Interviewer: A phenylalanine stands out on one strand of this target, an arsenate reductase family protein from Eubacteriaceae, and a 70-residue minibinder lies alongside it.

The target sequence is MISRILDNVAVSKFTYDPDTDKLTTDYIGDSHHLTDEYRQNYDWDELSKPLPLFVYYPKCSTCRKAKKFLDDNGVAYQSRDIAADRLKAPELLALMGRSELPVRRFFNTSGKLYRERGLKDQVGQMSPEAAAACLAEDGMLVKRPILALPDRVILGFNEDKWRAFLNL

The starting binder is QSEREAIKKIAEKLGFRLIRMIVKGNGLIINFIFEKDGTLYIVEIEFLNSKRPSPKVVEIVEEILKRLLQ

Here is the predicted structure of the unmutated complex.
């Protein structure tokens, strides 16, 4: 991992009220906030550290429960709607590799499309590359929700398991 | 076209490079990380009273970046 030290970090906050169409500047950070000493010790990788990725489908009741759990516990996360913004094959391959789970775990096996395509008889013989390509064809094939950290992945929502996964 | 790509293009026109865009909570908070001339700009936008993301996000980000340049 390559560390790059930036000269300055500026932090700003804005609030938008859609009812009045007003954008309020809450504060703007000074670009000269950090000294040269802090620049040398600035950990670019910490600022670049990815948030947990929450992969979901908005109309799924289990996904809504999972989202509420994350929000109630103050967890910051990136969200990805599998229908509106389907996962691409390289992304799926990376998730499966990070999980070290069988590829079938990434399929929505209770789903209508899974049954209609007869995937039950095929999934056990798929390479990770073949499974990733298959899942990328239609986001409705993808098991949801998924919560992914840089080093681990959890599939399906269970409150106790997600609490342990997030060290809550 | 995606909102992220549109924001990237608007930021580039103003001399900013989009590093990260993160949607937090129920879509009511968006965090950005931009870079310009060696300075990292961490920007948070909170959307009040919204039940869904605003269709004006790209315009709002452009206005924010203009305010940062002032």
């Amino acid at each position: 991992m390559i560390s790059r030290i930036l000269d300055n970090v500026a932090v700003s906050k804005f609030t938008y009220d859609p009812d009045t169409d007003k954008l309020t500047t809450d504060y703007i950070g000074d670009s000269h906030h950090l000294t040269d000493e802090y620049r040398q010790n600035y950990d670019w990788d910490e600022l670049s550290k990815p948030l947990p990725l929450f992969v979901y489908y908005p109309k799924c009741s289990t996904c809504r429960k999972a989202k509420k759990f994350l929000d109630d516990n103050g967890v910051a996360y990136q969200s990805r709607d599998i229908a509106a913004d389907r996962l691409k094959a390289p992304e799926l391959l990376a998730l499966m590799g990070r999980s070290e789970l069988p590829v079938r775990r990434f399929f929505n096996t209770s789903g209508k499309l899974y049954r209609e395509r007869g995937l039950k008889d095929q999934v056990g013989q798929m390479s990770p590359e073949a499974a990733a390509a298959c899942l990328a064809e239609d986001g409705m094939l993808v098991k949801r929700p998924i919560l992914a950290l840089p080093d681990r992945v959890i599939l399906g929502f269970n409150e106790d398991k997600w609490r342990a996964f997030l060290n809550l | 076209q995606s909102e992220r790509e549109a924001i990237k293009k608007i930021a580039e026109k103003l001399g900013f490079r989009l590093i990260r865009m993160i949607v937090k909570g129920n879509g009511l908070i968006i965090n950005f990380i931009f870079e310009k001339d060696g300075t990292l700009y961490i920007v948070e936008i909170e959307f009040l009273n919204s039940k869904r993301p605003s269709p004006k996000v790209v315009e709002i980000v452009e206005e924010i970046l203009k305010r940062l340049l002032q």

How do they meet?

Designer: The binder's third strand pairs with the target strand carrying that residue, Phe14, and the binder's second helix covers the ring and the target's nearby Leu23. Every structure and every change in binding here is a computed prediction, unconfirmed by measurement.

Interviewer: Is the binder predicted to bind better with lysine in place of its Leu48?

Designer: No, about the same. Just past the third strand, lysine keeps leucine's contacts with the target's Thr15 and Asp17 and its backbone hydrogen bonding to Tyr16. Its long carbon stem probably substitutes for leucine. The starting design stays the current lead.

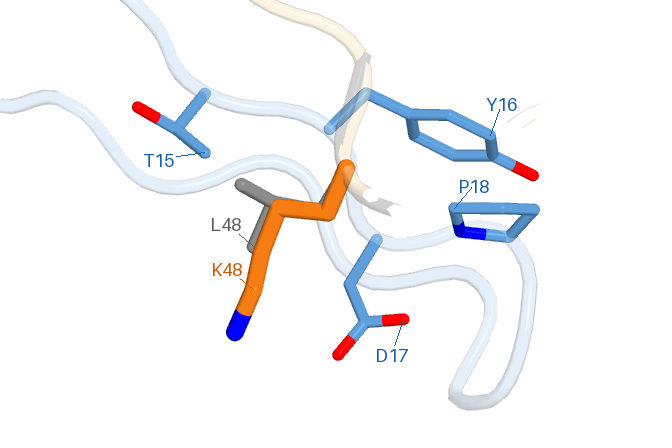
Lysine in place of binder Leu48 near target Thr15, Tyr16 and Asp17, with the old side chain gray, the new one orange and target residues blue. Here and below, any dashes link polar atoms that lie close in one sampled model; some don't hold up in repeat predictions, and the text doesn't count them.

Interviewer: Would serine in place of Gly25, leucine in place of Thr39 and leucine in place of Ile45 together hurt binding?

Designer: No, likely no real effect in the prediction. Loop position 25 stays clear of the target, Leu39 touches the target's Asn8 as threonine does, and Leu45 rests more fully against its Phe14. The binder also shifts, and its Ile22 leaves the target's Leu51. None is kept.

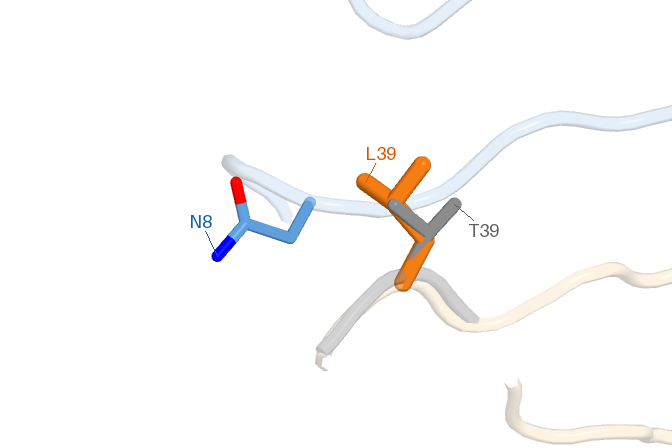
Leucine in place of binder Thr39, beside target Asn8.

Interviewer: Is a mutant with glutamate in place of Thr39, glutamine in place of Ile45 and alanine in place of Leu68 a stronger binder?

Designer: No, it's predicted to be far weaker, with no reliable bound arrangement. In the current lead, Thr39 meets the target's Asn8, Ile45 grazes Phe14, and Leu68 covers Phe14 and Ile28. Stripping hydrophobic cover from that ring is a plausible cause, but the mutations can't be separated. We discard all three.

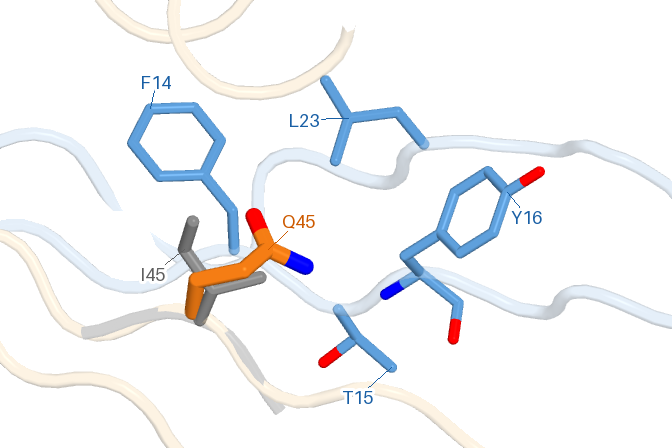
Glutamine in place of binder Ile45, overlaid on the earlier pose near target Phe14, Tyr16 and Leu23.

Interviewer: Up, down or flat: binding with tyrosine in place of Arg4?

Designer: Up, by prediction. Neither residue makes steady target contact from the first helix, and the binder's Glu44 even loses its salt bridge to the target's Lys13, so the contacts don't explain the gain. This mutant becomes the current lead.

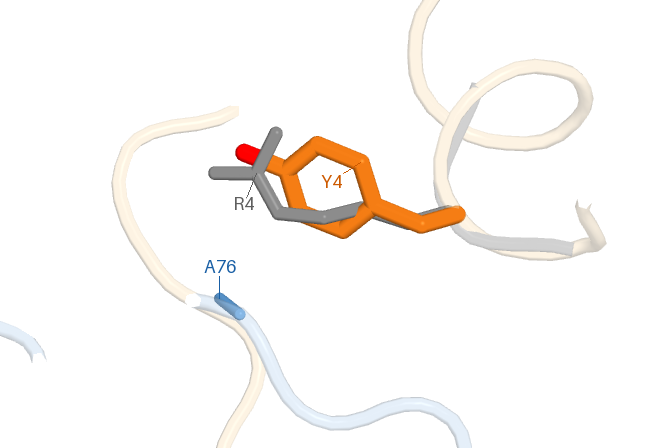
Tyrosine in place of binder Arg4, with target Ala76.

Interviewer: Does serine in place of Gly25, on its own, favour or disfavour binding?

Designer: It's predicted to do neither. Neither residue holds onto the target from this loop. Elsewhere, the binder's Arg20 reaches the target's Glu46 and Leu47, while the binder's Asn49 loses a hydrogen bond. Glycine stays.

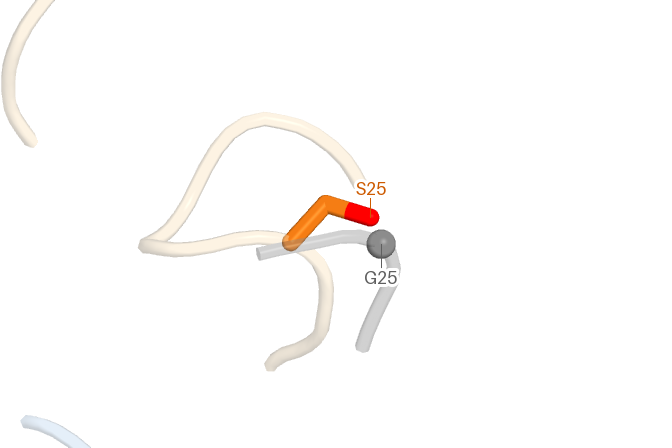
Serine in place of binder Gly25, with no target residue close enough to draw.

Interviewer: Does it bind better with aspartate in place of Asn26?

Designer: No, the prediction is about the same. Asparagine has no steady partner in this loop, and aspartate only brushes the target's Asp71 and Asp72, perhaps too lightly for the like charges to matter. We keep asparagine.

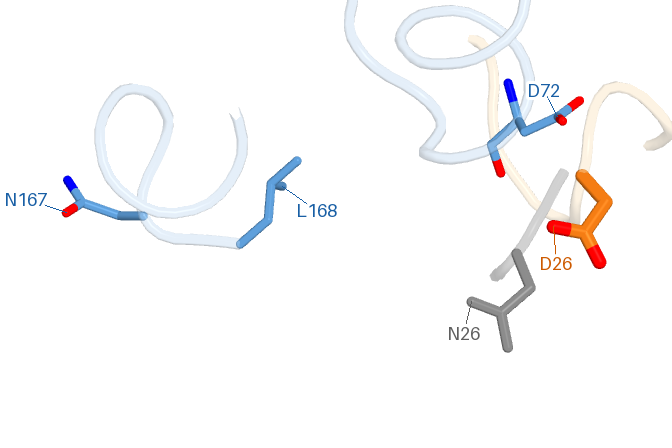
Aspartate in place of binder Asn26, near target Asp72, Asn167 and Leu168.

Interviewer: Would lysine in place of Asn49 hurt?

Designer: No real effect is expected. Asparagine's hydrogen bond from this loop to the target's Asp19 goes, and lysine finds no lasting partner despite the acids nearby. That bond seems dispensable, and the current lead stands.

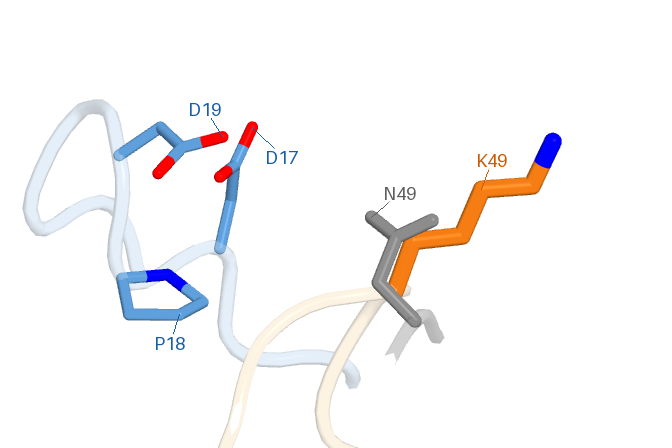
Lysine in place of binder Asn49, near target Asp17, Pro18 and Asp19.

Interviewer: Is the mutant with leucine in place of Ile64 stronger?

Designer: No, it's predicted to bind about as well. From the second helix, isoleucine touches the target's Phe14 and Leu23, while leucine keeps only Phe14. The binder's Ile45 also settles against the ring, perhaps compensating. Isoleucine stays.

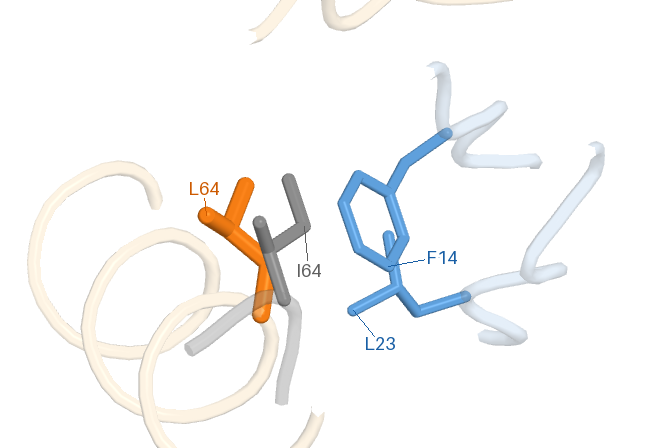
Leucine in place of binder Ile64, with target Phe14 and Leu23.

Interviewer: And with methionine in place of Ile64: up, down or flat?

Designer: Flat, as modelled, so it isn't kept. Methionine also holds the target's Phe14 and lets go of Leu23. All three side chains are hydrophobic and reach the ring, which suggests exact shape matters little here.

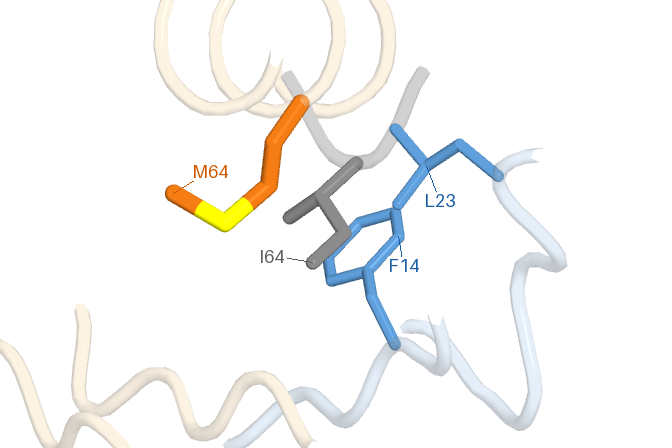
Methionine in place of binder Ile64, with target Phe14 and Leu23.

Interviewer: Comment on whether arginine in place of Lys24 favours or disfavours binding.

Designer: It favours predicted binding. Lysine on the first strand has no steady contact, whereas arginine lies against the target's Ala76, perhaps helped by its reach and broad, flat tip. The binder's Tyr4 now touches the target's Asp81 and hydrogen bonds to Asp85, and the binder's Ser2 meets the target's Pro58, so the benefit may be spread across this second surface. This is now the current lead.

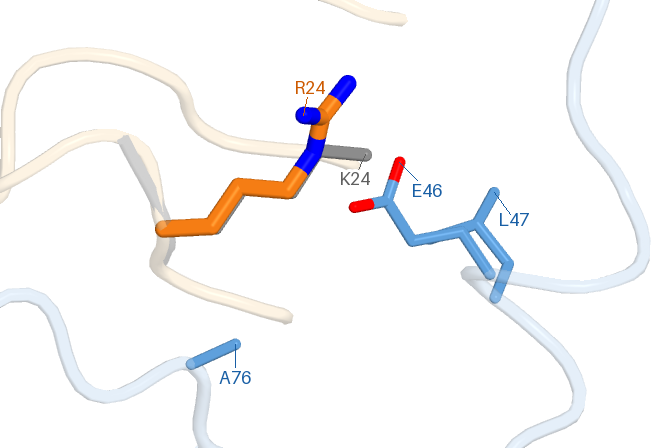
Arginine in place of binder Lys24, near target Glu46, Leu47 and Ala76.

Interviewer: Does it bind better with serine in place of Gly25, proline in place of Ile42 and lysine in place of Leu48?

Designer: No, far worse by prediction. Ser25 stays out of contact and Lys48 keeps leucine's partners. Ile42, on the pairing strand, nestles among the target's Val9, Val11, Tyr42 and Trp44. Proline keeps only Val11 of those and, lacking an amide hydrogen, loses the backbone bond to Ala10, which it now merely touches. The binder shifts too. Since the other two mutations are each neutral in earlier leads, proline is the likely cause. All are dropped.

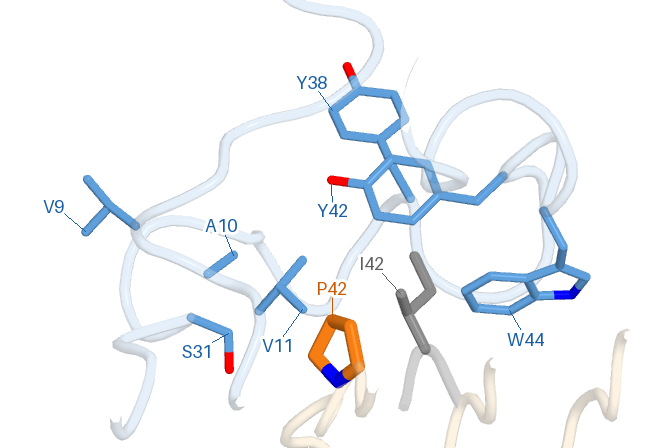
Proline in place of binder Ile42, near target Val9, Ala10, Val11, Tyr42 and Trp44.

Interviewer: Would histidine in place of Leu40, tyrosine in place of Asn49 and methionine in place of Arg67 hurt?

Designer: No, they should help, according to the prediction. His40 keeps the backbone bonds to the target's Asn8 and Ala10 but loses contact with Leu6. Tyr49 gives up hydrogen bonds to the target's Asp17 and Asp19, only skimming the latter. On the second helix, Met67 trades arginine's hydrogen bonds to the target's Leu23 and Thr25 for contact with Phe14 and Ile28. A flexible nonpolar chain plausibly suits that patch, though no single mutation can take the credit. All three enter the current lead.

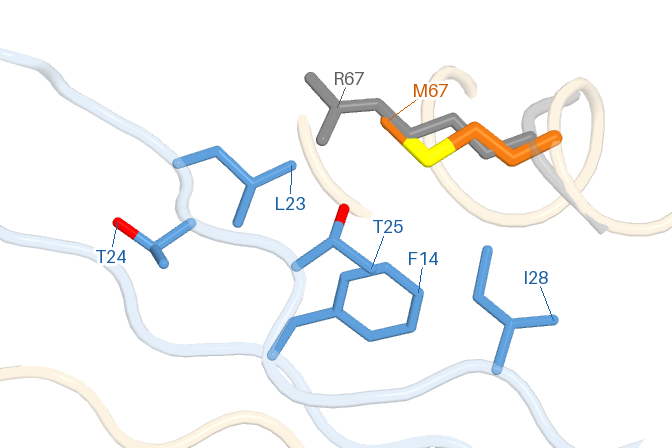
Methionine in place of binder Arg67, near target Phe14, Leu23, Thr25 and Ile28.

Interviewer: Is a mutant with glutamine in place of Glu5, aspartate in place of Glu46 and isoleucine in place of Leu48 stronger?

Designer: No, it's computed to be much weaker. Gln5 still touches the target's Ala84, and Asp46 keeps its backbone bonds to Phe14 and Tyr16. Ile48 retains the target's Thr15 but loses Asp17 and the backbone bond to Tyr16. Branching next to the backbone, which leucine and lysine both lack, may disturb the end of the pairing. That is only an inference, as contacts on the second surface also go. None carries forward.

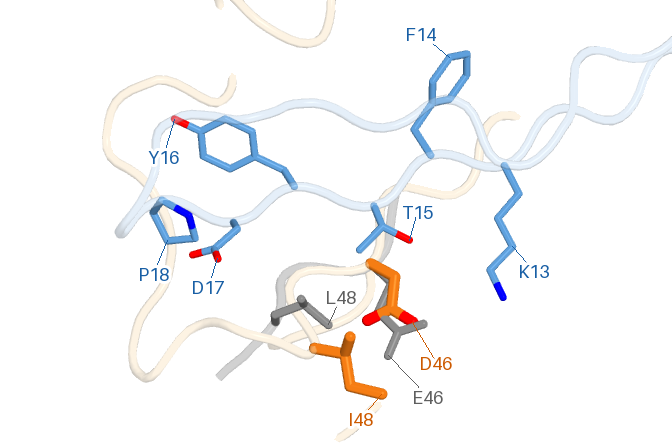
Isoleucine in place of binder Leu48 and aspartate in place of Glu46, along target Lys13 through Pro18.

Interviewer: Up, down or flat with serine in place of Glu63?

Designer: Predicted flat. Glutamate leans on the target's Leu23 from the second helix, and serine makes no steady contact, so that touch appears to contribute little. Glutamate stays.

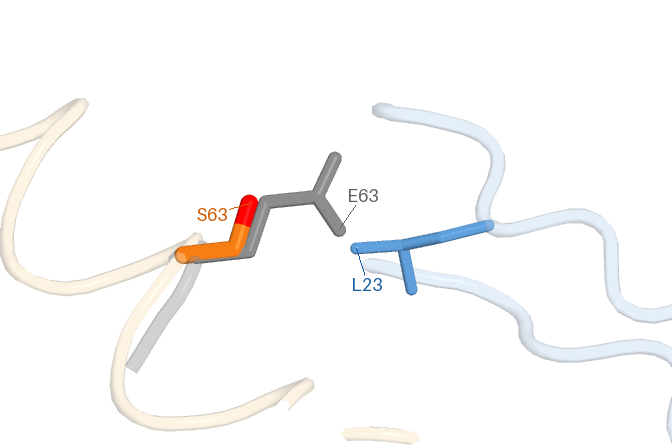
Serine in place of binder Glu63, with target Leu23.

Interviewer: Does aspartate in place of Glu63 favour or disfavour binding?

Designer: Neither, in the model. It keeps the charge but also falls short of the target's Leu23. Taken with serine, that suggests neither charge nor length is critical here. The current lead is unchanged.

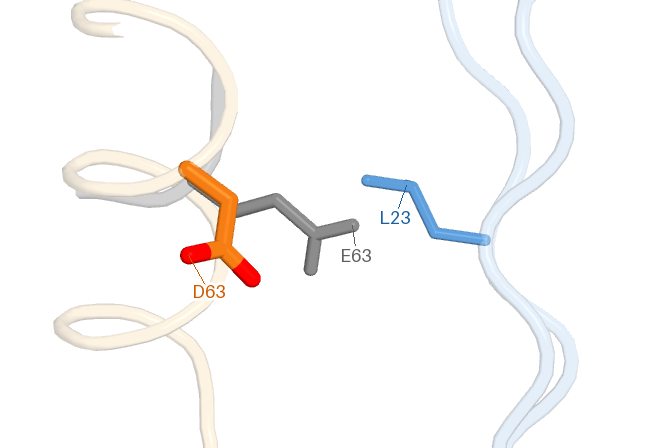
Aspartate in place of binder Glu63, with target Leu23.

Interviewer: Does it bind better with lysine in place of Glu44?

Designer: No, it's predicted to be far worse. The strand's backbone bonds survive, but glutamate's salt bridge to the target's Lys13 and hydrogen bond to Tyr42 vanish. The Tyr4 mutant improves without that bridge, so the larger problem may be putting a positive charge beside Lys13. We keep glutamate.

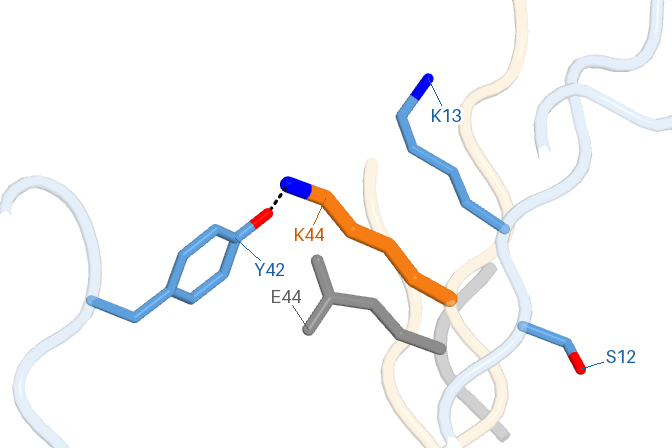
Lysine in place of binder Glu44, near target Ser12, Lys13 and Tyr42.

Interviewer: Would methionine in place of His40 hurt?

Designer: No, the model shows no real effect. Both bond through their backbone to the target's Asn8 and Ala10, as leucine does, so the side chain seems secondary. Histidine stays.

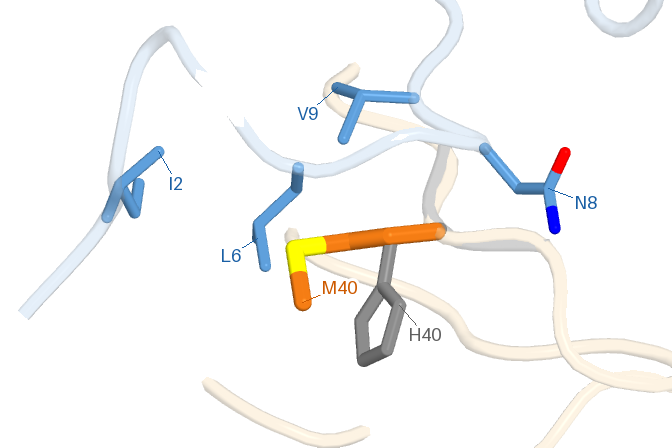
Methionine in place of binder His40, near target Ile2, Leu6, Asn8 and Val9.

Interviewer: Is the mutant with serine in place of Thr39 stronger?

Designer: No, it's expected to bind about as well. Without threonine's methyl group, contact with the target's Asn8 fades to a graze, shared with Ser31. This end of the strand seems to tolerate a smaller residue, but threonine remains.

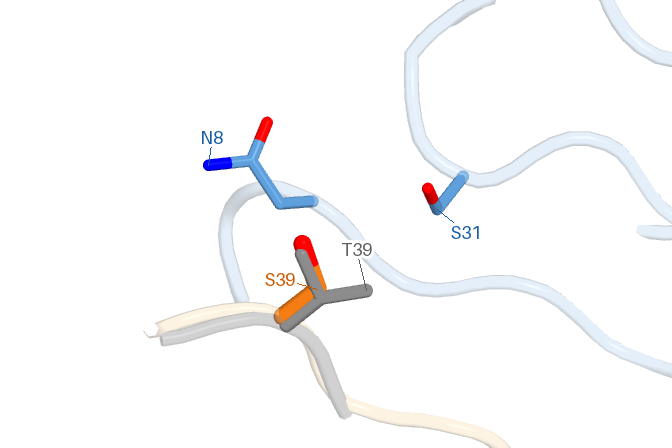
Serine in place of binder Thr39, near target Asn8 and Ser31.

Interviewer: Up, down or flat with tyrosine in place of Lys56?

Designer: Down, by prediction. Lysine reaches from a loop to form a salt bridge with the target's Asp21, while uncharged tyrosine finds no steady contact. The binder's Arg52 also loses its bridge to the target's Asp19. That acidic loop seems to want positive partners at these positions, so lysine stays.

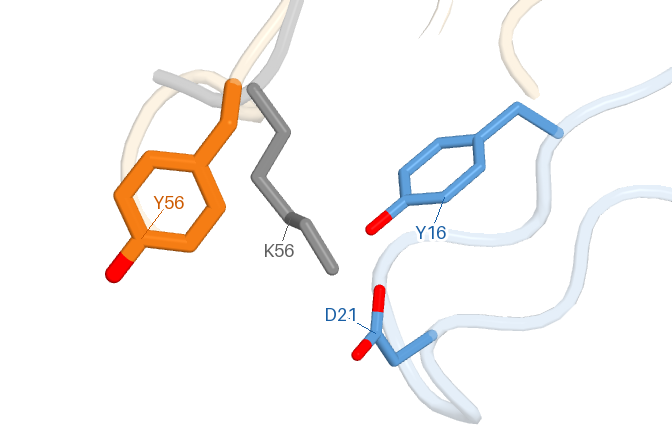
Tyrosine in place of binder Lys56, near target Tyr16 and Asp21.

Interviewer: Which design comes out best overall?

Designer: The one carrying Tyr4, Arg24, His40, Tyr49 and Met67. It is predicted to bind far better than the start, with a confidently modelled interface.

Its sequence is QSEYEAIKKIAEKLGFRLIRMIVRGNGLIINFIFEKDGTHYIVEIEFLYSKRPSPKVVEIVEEILKMLLQ

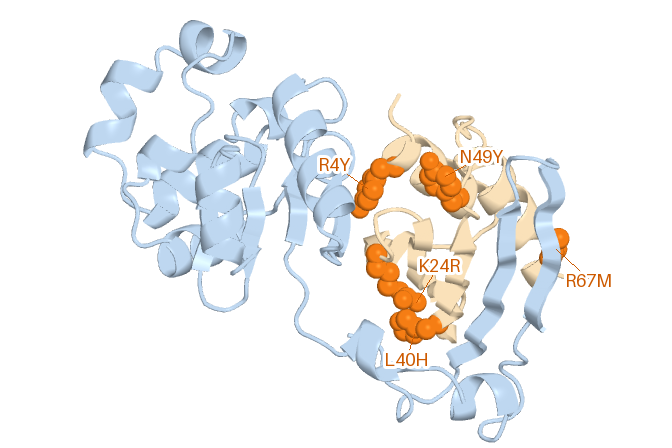
The final complex, with the target pale blue, the binder pale orange and side chains that differ from the start as orange spheres.

Interviewer: So what does this target want from a binder?

Designer: The predictions favour unbroken backbone pairing from binder positions 40 to 48 along the target's Asn8 to Tyr16, with a hydrophobic side chain such as isoleucine at 42 and glutamate at 44 facing the target's Lys13. They favour nonpolar cover over the target's Phe14, Leu23 and Ile28, supplied by binder Val43, Ile60, Ile64 and Met67, and positive charges at 52 and 56 for the target's Asp19 and Asp21.

On the second surface, they favour tyrosine at 4, against the target's Asp81 and Asp85, and arginine at 24, against its Glu46 and Ala76. Between those two, binder Met21 and Val23 pair with the backbone of the target's Ser79 and Tyr77.

Binder positions 25, 26, 49 and 63 look tolerant, as does the side chain at 40. The predictions argue against lysine at 44 and giving up the lysine at 56. Less certainly, since these mutations come in groups, they also argue against proline in the pairing strand, isoleucine at 48, and polar or undersized replacements around the target's Phe14.